# Antibody substitutions at the surface of a Herbiconiux metallo-endopeptidase

The target is an ImmA/IrrE family metallo-endopeptidase from Herbiconiux, or possibly a single domain of it. Its site combines helices, strands and loops, with exposed hydrophobic side chains, a basic patch and a short acidic stretch. The binder is an antibody Fv. All structures here are predicted, and each binding outcome is computed from the modelled interface rather than measured.

Target sequence: MRELLGEALRLGIRIHLAHLDEVEEGLLGFYDHDDSAIYVEIGLTRAERHEVIAHELGHAKYCHTCDSEVGERQANAFAASILVNPEVYARAEAISYDLDFIAEELDVTRQVVIDYQRYCLERIGNVTYVKPKMGAGQWIARHAHA

Starting Fv: VH: QVQLVQSGAEVKKPGASVKVSCKASGYISTIYYIHWVRQAPGQGLEYMGWINPNRGGTNYAQKFQGRVTMTRDTSISTVYMEVRRLRSDDTAVYYCATIQSGTQVWGQGTLVTVSS VL: DIVMTQSPSSLSASVGDRVTITCRASQNIDFFLHWYQHEPGKAPKLLIYAAAFLQGGVTSRFSGSGSGTDFTLTISTLQPEDFATYYCLQYDSLPYTFGGGTKVDIK

In silico complex, binder last:
Amino acid sequence: MRELLGEALRLGIRIHLAHLDEVEEGLLGFYDHDDSAIYVEIGLTRAERHEVIAHELGHAKYCHTCDSEVGERQANAFAASILVNPEVYARAEAISYDLDFIAEELDVTRQVVIDYQRYCLERIGNVTYVKPKMGAGQWIARHAHA
Amino acid sequence: QVQLVQSGAEVKKPGASVKVSCKASGYISTIYYIHWVRQAPGQGLEYMGWINPNRGGTNYAQKFQGRVTMTRDTSISTVYMEVRRLRSDDTAVYYCATIQSGTQVWGQGTLVTVSS
Amino acid sequence: DIVMTQSPSSLSASVGDRVTITCRASQNIDFFLHWYQHEPGKAPKLLIYAAAFLQGGVTSRFSGSGSGTDFTLTISTLQPEDFATYYCLQYDSLPYTFGGGTKVDIK
């Protein structure tokens, strides 16, 4: 969470909690490019709020102005990279491969764990990682420095 | 451009009820609930609960559950907060506000005095 | 209920001083914390929202920091208009809860 707030501050992006279900049923969050602000549904769990904020920060960082499958994948990859500490992930996976267990241990959504495995363990910039060992499931990764 | 205007001060006896109104002048987006906060003399701020002004849903802090009722009248953009079975320790300034986001509007406050 | 422990409960300071006020939450509230300035007879005034974002129209002498359980409001150079009572509010979980307040008096 500290890294999430820090990134928003560095980008000059405001974060608002609001009742978005009053605007559109099922709306969990959005990034308003013209206002440089993220709006997040107030009724979400902590892990869900983190996922939405991180996802919308991804849209802001990569300047997505319209919906696209590539843009959504970039935003999901960014969200997973900022929400998951690789060392904590590796320790959790060493205990169990169960996605719900890992998600609970990391205080993230199951979807964030799926996105991390899919996008961040293959590539985040120049990040290199060690494949999990059979039975232990330990993953080692590091973020590239800017 | 948006204001929350509350009803005037009230003096009540213990055991009575008080109903404070909070009227929106101007547009309040449907994404904001109206929250109620009070401050007793010499005390800090105390959160009471919220009402959805469009749908009427409510949530009350446990201390106020069963004694406080919040209602609304959408035709006049007004919400109400009623405290029943008043006690002397209910003497306070009562505020309505939008406090969930970085855009906030506060009412001017309503002093309710409960004395024998 | 989440208990917000605000420190100090009061302080005396001179114009020009740097003032630091803290709030500690009884459990993780991420960054869902507001800072308010309150003067008797007026509604509370939002200074900082979501732990660190300066409200529009609020002087940049005010800043906020922290996340998780420990939060700080800082007034970089105290001015005569800053003598008031300050409150934090957590809005992570219902019921929302205020800190006990910090009264800042002139020395």
């Amino acid at each position: 969470m500290r890294e999430l707030l820090g990134e928003a501050l560095r980008l000059g992006i405001r974060i608002h909690l609001a009742h978005l279900d009053e605007v559109e049923e099922g709306l969990l969050g959005f990034y308003d490019h013209d206002d440089s602000a993220i709006y997040v549904e107030i009724g979400l769990t902590r892990a869900e709020r983190h996922e939405v904020i991180a996802h919308e920060l991804g849209h802001a960082k990569y300047c997505h102005t319209c919906d696209s499958e590539v843009g959504e994948r970039q935003a999901n990859a960014f969200a997973a990279s900022i929400l998951v500490n690789p060392e904590v992930y590796a320790r959790a996976e060493a205990i169990s491969y169960d996605l719900d267990f890992i998600a609970e241990e990391l205080d993230v959504t199951r979807q964030v764990v799926i996105d991390y495995q899919r996008y961040c363990l293959e590539r985040i910039g120049n990040v290199t990682y060690v494949k999990p060992k059979m039975g232990a499931g330990q993953w080692i990764a590091r973020h590239a420095h800017a | 451009q948006v204001q929350l205007v509350q009803s005037g001060a009230e003096v009540k006896k213990p055991g009575a009820s008080v109903k404070v109104s909070c009227k929106a002048s101007g547009y309040i987006s449907t994404i904001y609930y109206i929250h109620w906060v009070r401050q007793a003399p010499g005390q800090g701020l105390e959160y009471m609960g919220w009402i959805n002004p469009n749908r009427g849903g409510t949530n009350y802090a446990q201390k106020f559950q069963g004694r406080v009722t919040m209602t609304r009248d959408t035709s006049i953009s007004t919400v109400y907060m009623e405290v029943r079975r008043l006690r002397s320790d209910d003497t306070a300034v009562y505020y309505c506000a939008t406090i969930q986001s970085g855009t906030q509007v506060w009412g001017q406050g309503t002093l309710v005095t409960v004395s024998s | 209920d989440i208990v917000m422990t605000q420190s100090p409960s009061s302080l005396s300071a001179s114009v020009g001083d740097r003032v630091t006020i803290t709030c500690r939450a009884s459990q993780n509230i991420d960054f869902f914390l507001h800072w308010y300035q309150h003067e008797p007879g007026k509604a509370p005034k939002l200074l900082i929202y979501a732990a660190a974002f300066l409200q529009g129209g609020v002087t940049s002498r005010f800043s906020g920091s922290g996340s998780g359980t420990d939060f700080t409001l800082t007034i970089s150079t105290l001015q005569p208009e800053d003598f008031a009572t300050y409150y934090c509010l957590q809005y992570d979980s219902l019921p929302y809860t205020f800190g006990g307040g910090t009264k800042v008096d002139i020395k």

Numbering is sequential along each chain, and binder residues are marked heavy or light. Initially, the heavy chain meets the target around H19 and E22, while the light chain covers target L5, L9 and L17 and pairs with target R46 and R49. Each trial makes one substitution in the parent, the best design so far.

## The acidic stretch and the hydrophobic patch

In trial 1, heavy N52->F likely disfavors complex formation strongly. The parent's asparagine hydrogen-bonds to target E22, whereas the variant cannot be placed reliably on the target. A phenyl ring offers no donor to a carboxylate and is probably too bulky for this polar spot.

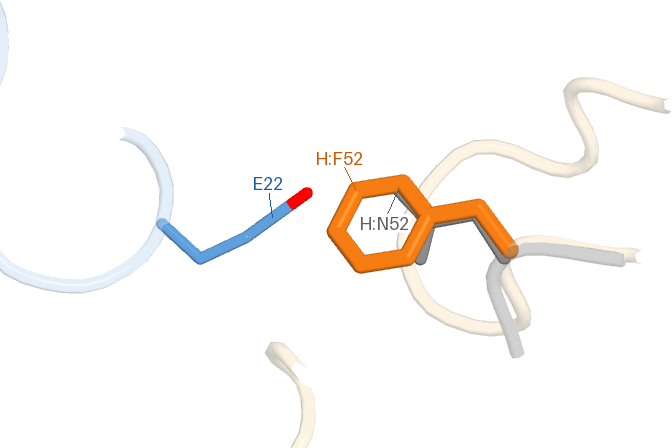
Heavy N52->F is overlaid on the parent's pose near target E22, with the old side chain gray, the new one orange and the target's residues blue. Each close-up shows one of several predicted models, with close polar atoms joined by dashes; the text counts only contacts that most of the models share.

In trial 2, light F53->G is predicted to make the Fv a poorer binder than the parent. The ring rests against target L5, L9 and R14, and without it the binding geometry is uncertain. Glycine presumably leaves this largely nonpolar surface uncovered.

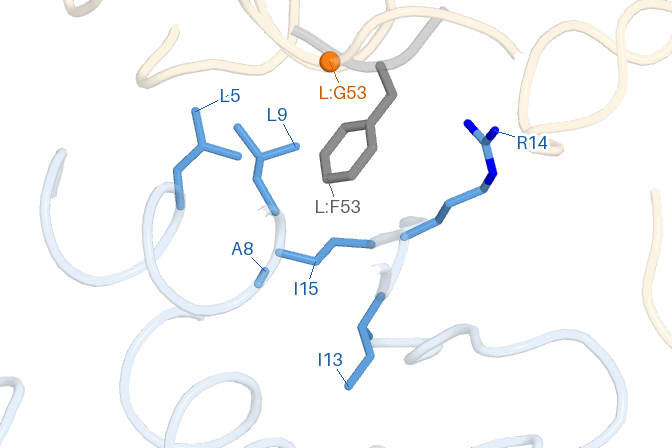
Light F53->G is shown with target L5, L9, R14 and I15.

The computed outcome of trial 3, light F53->I, is a large loss of binding. No dependable arrangement replaces the ring's contacts with target L5, L9 and R14. Hydrophobicity alone thus seems insufficient, and a branched side chain may fit badly where a flat ring lies. The contacts do not explain why isoleucine fares worse than glycine.

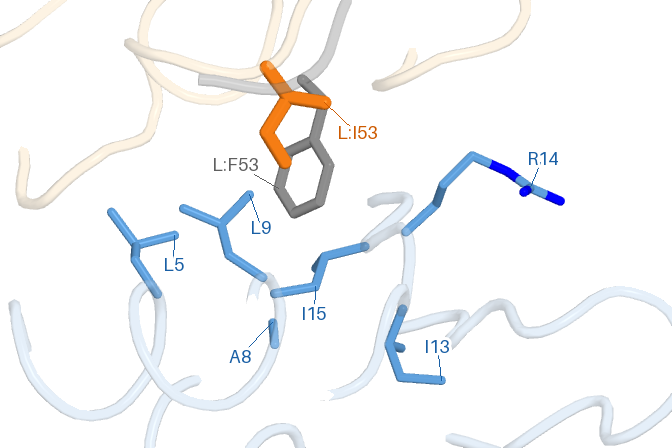
Light F53->I is shown with target L5, L9, R14 and I15.

## The basic patch and the strands

In trial 4, light D92->F likely weighs heavily against complex formation. The aspartate forms salt bridges with target R46 and R49, while the variant has no well-defined docking position. An uncharged ring cannot supply those ion pairs, which plausibly accounts for the loss.

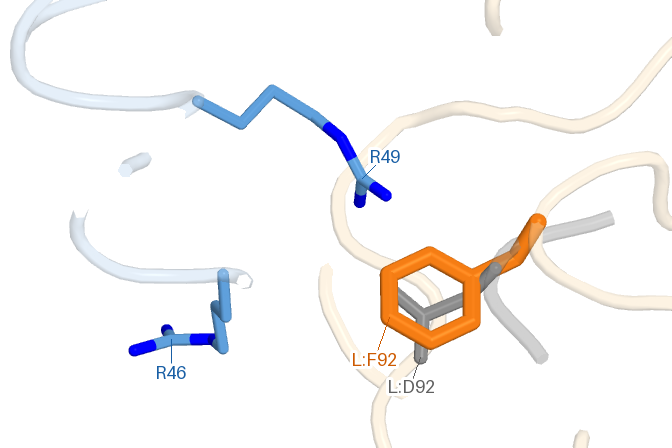
Light D92->F appears beside target R46 and R49.

In trial 5, heavy S101->R is expected to yield a much poorer binder than the parent. The serine only grazes target H16 and L17, and the arginine variant is not modelled with confidence. There may be too little room against the strand for a long, charged side chain.

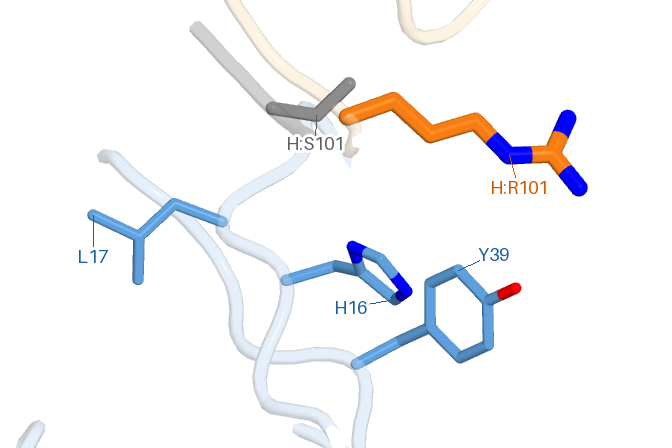
Heavy S101->R is overlaid on the parent's pose near target H16, L17 and Y39.

The predicted outcome of trial 6, heavy G102->P, is a gain in binding. Glycine scarcely reaches target H16, but proline sits against it. Elsewhere, heavy I31 gains contact with target L20, heavy Y33 a hydrogen bond to target E22, and light D30 a salt bridge with target R49. Proline probably helps by adding a compact nonpolar surface and restraining CDR-H3. This variant becomes the parent.

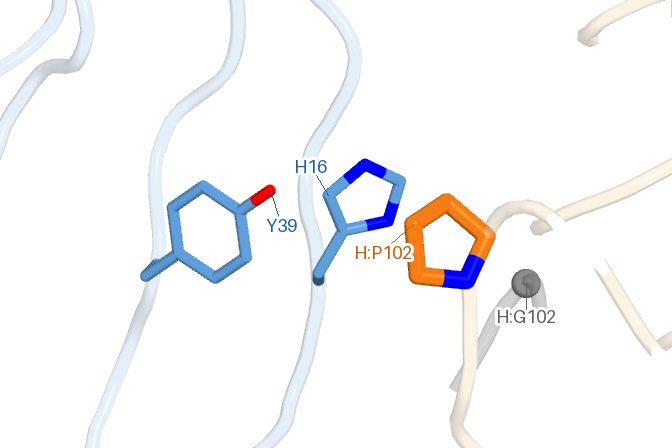
Heavy G102->P is shown with target H16 and Y39.

In trial 7, light Y91->L likely disfavors complex formation. Tyrosine lies against target L17, whereas leucine meets target I42 instead. Heavy I31 loses its contacts with target A18 and H19, including a backbone hydrogen bond. New contacts from heavy Y33, Q100 and S101 to target D21, A18 and H16, respectively, apparently fail to compensate, suggesting that the ring helps seat the Fv.

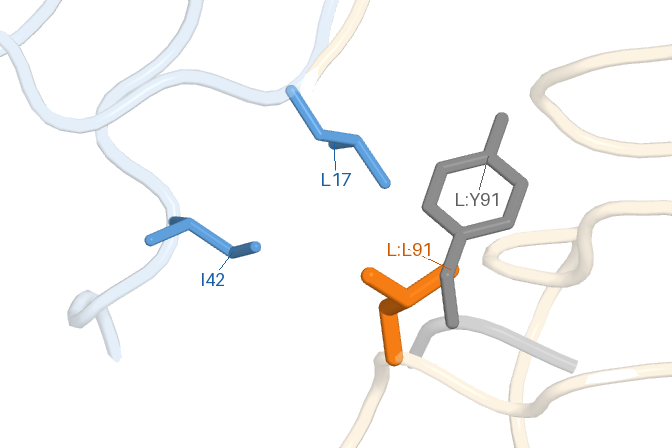
Light Y91->L appears with target L17 and I42.

In trial 8, light Y49->F gives a binder predicted to be about equivalent to the parent. This framework position keeps its contact with target H16 and adds target R14. Heavy Q100 gains target I42, while heavy I31 loses target Y39. The hydroxyl seems dispensable, but the parent retains tyrosine.

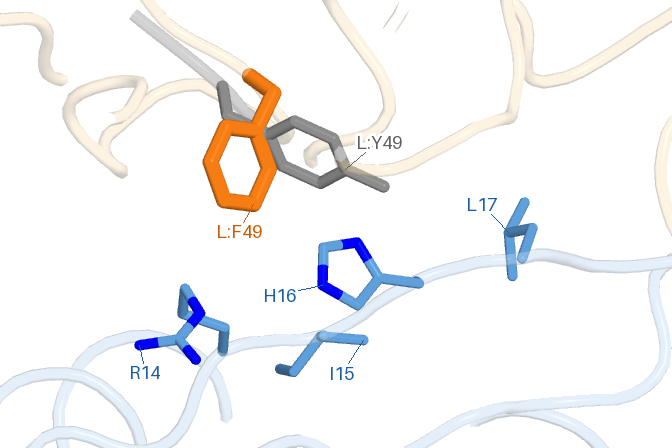
Light Y49->F is shown along target R14, I15, H16 and L17.

The modelled outcome of trial 9, light D92->G, is a large loss of binding. The salt bridges to target R46 and R49 give way to a marginal touch on the latter. Heavy I31 also parts from target H19, and heavy Y33 no longer lies against target E22. Since both a large and a minimal replacement fare badly, the missing negative charge is the likeliest cause.

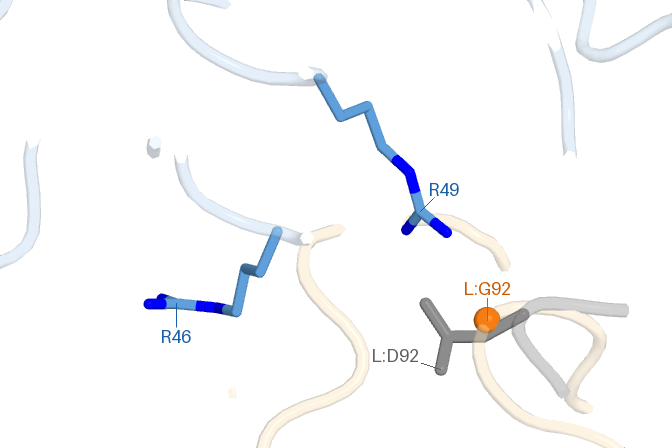
Light D92->G appears beside target R46 and R49.

## The surface around target L17 and I42

In trial 10, light F32->L likely favors complex formation. Leucine touches target L17 and R49 just as phenylalanine does, so the contact changes lie elsewhere. Heavy S101 gains a hydrogen bond to target H16, heavy P102 reaches target Y39, and light F31 reaches target L17, while heavy I31 and Y33 release target L20 and E22, respectively. The smaller side chain may let the Fv settle closer to the strands. The substitution joins heavy P102 in the new parent.

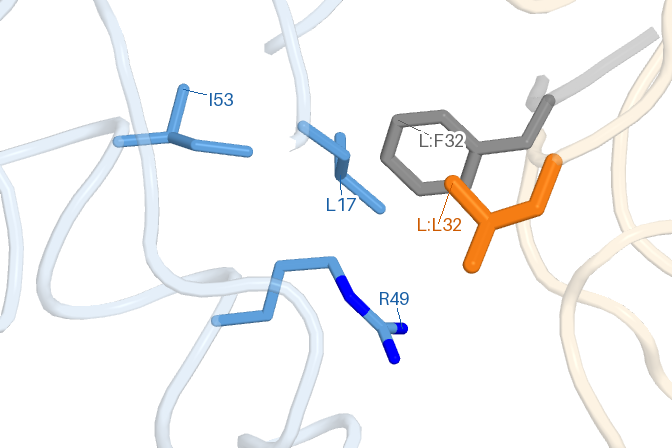
Light F32->L is shown with target L17, R49 and I53.

In trial 11, light Y96->F is predicted to make the Fv a poorer binder than the parent. Tyrosine brushes target I42, and phenylalanine makes no lasting contact. Also lost are the heavy S101 hydrogen bond to target H16 and the packing of heavy P102 against target Y39 and of light L32 against target R49. The hydroxyl may support neighboring loops, since its direct contact explains little.

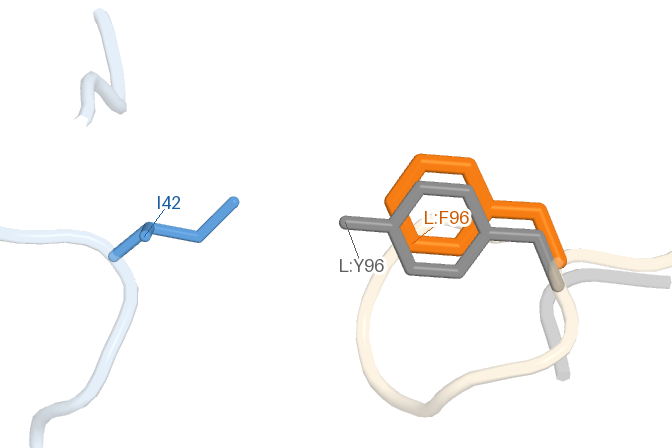
Light Y96->F appears near target I42.

The computed outcome of trial 12, light L32->Y, is a large loss of binding. Leucine fits against target L17 and R49, whereas the tyrosine variant yields no trustworthy complex. The order of leucine, then phenylalanine, then tyrosine suggests a tight space that disfavors added bulk and perhaps a buried hydroxyl.

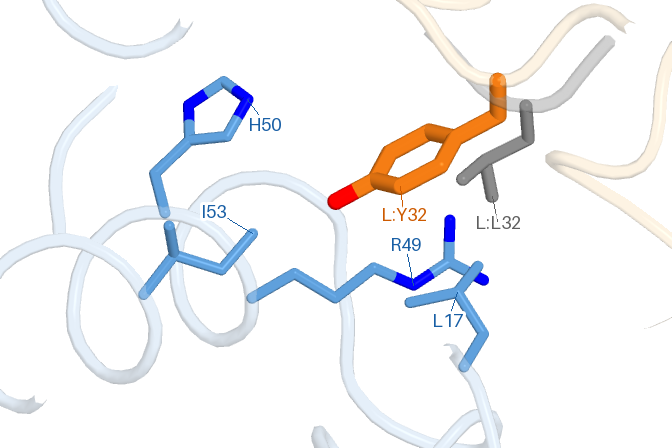
Light L32->Y is shown with target L17, R49, H50 and I53.

## The heavy-chain loops

In trial 13, heavy I31->N likely leaves complex formation essentially unaffected. Isoleucine contacts target A18, H19 and Y39 and shares a backbone hydrogen bond with that histidine, whereas asparagine meets target V23. Heavy Q100 gains target I42, and light Y49 loses target R14. The isoleucine's contacts appear replaceable, though the substitution is not carried forward.

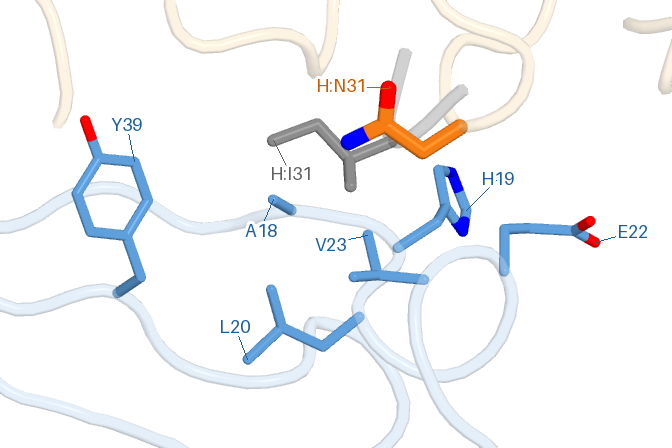
Heavy I31->N is shown with target A18, H19, V23 and Y39.

The predicted outcome of trial 14, heavy I99->L, is no real change in binding. Neither isomer consistently touches the target, which probably explains the tolerance. Heavy Q100 gains a hydrogen bond to the backbone of target L17 without evident benefit, and the parent is kept.

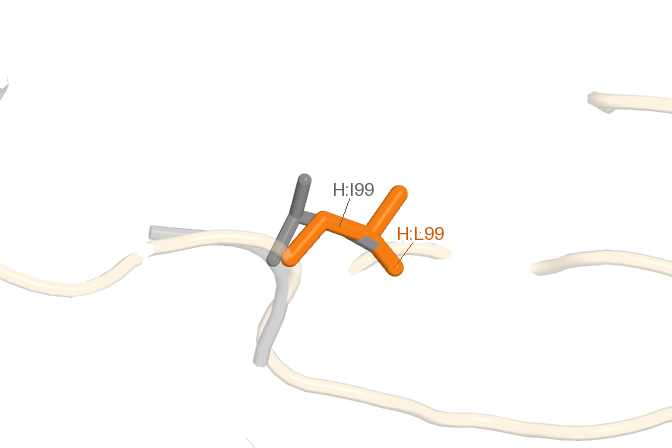
Heavy I99->L is shown with no target residue near enough to draw.

## What the target wants from a binder

The best design carries heavy G102->P + light F32->L. Its interface is modelled with confidence, and it is predicted to bind far better than the starting Fv.

Final Fv: VH: QVQLVQSGAEVKKPGASVKVSCKASGYISTIYYIHWVRQAPGQGLEYMGWINPNRGGTNYAQKFQGRVTMTRDTSISTVYMEVRRLRSDDTAVYYCATIQSPTQVWGQGTLVTVSS VL: DIVMTQSPSSLSASVGDRVTITCRASQNIDFLLHWYQHEPGKAPKLLIYAAAFLQGGVTSRFSGSGSGTDFTLTISTLQPEDFATYYCLQYDSLPYTFGGGTKVDIK

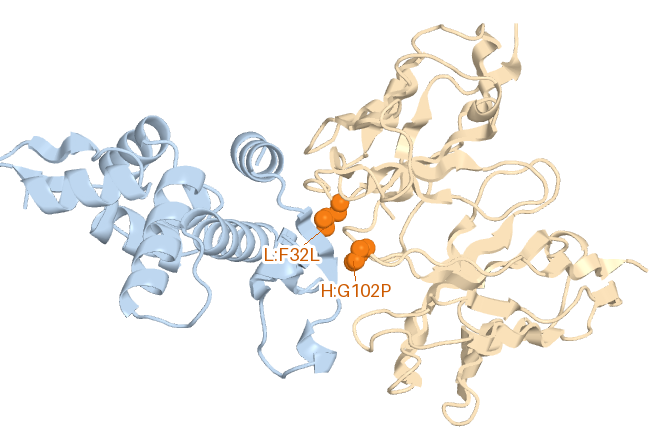
The final complex shows the target in pale blue, the binder in pale orange and the side chains from heavy G102->P + light F32->L as orange spheres.

The predictions favor aspartate at light 92, facing the target's R46 and R49 patch, and aromatic rings at light 53 over target L5 and L9 and at light 91 against target L17. They prefer compact nonpolar residues nearby, namely leucine at light 32 and proline at heavy 102. They also favor keeping heavy N52 as a donor to target E22, a small polar residue at heavy 101, and the hydroxyl of light Y96. Light D30 and F31 and heavy R55 form part of the modelled interface but remain untested.

Heavy 31, heavy 99 and light 49 tolerate the substitutions tried. The predictions argue against removing the charge at light 92, replacing the rings at light 53 or 91 with nonaromatic residues, and adding bulk at heavy 52, heavy 101 or light 32.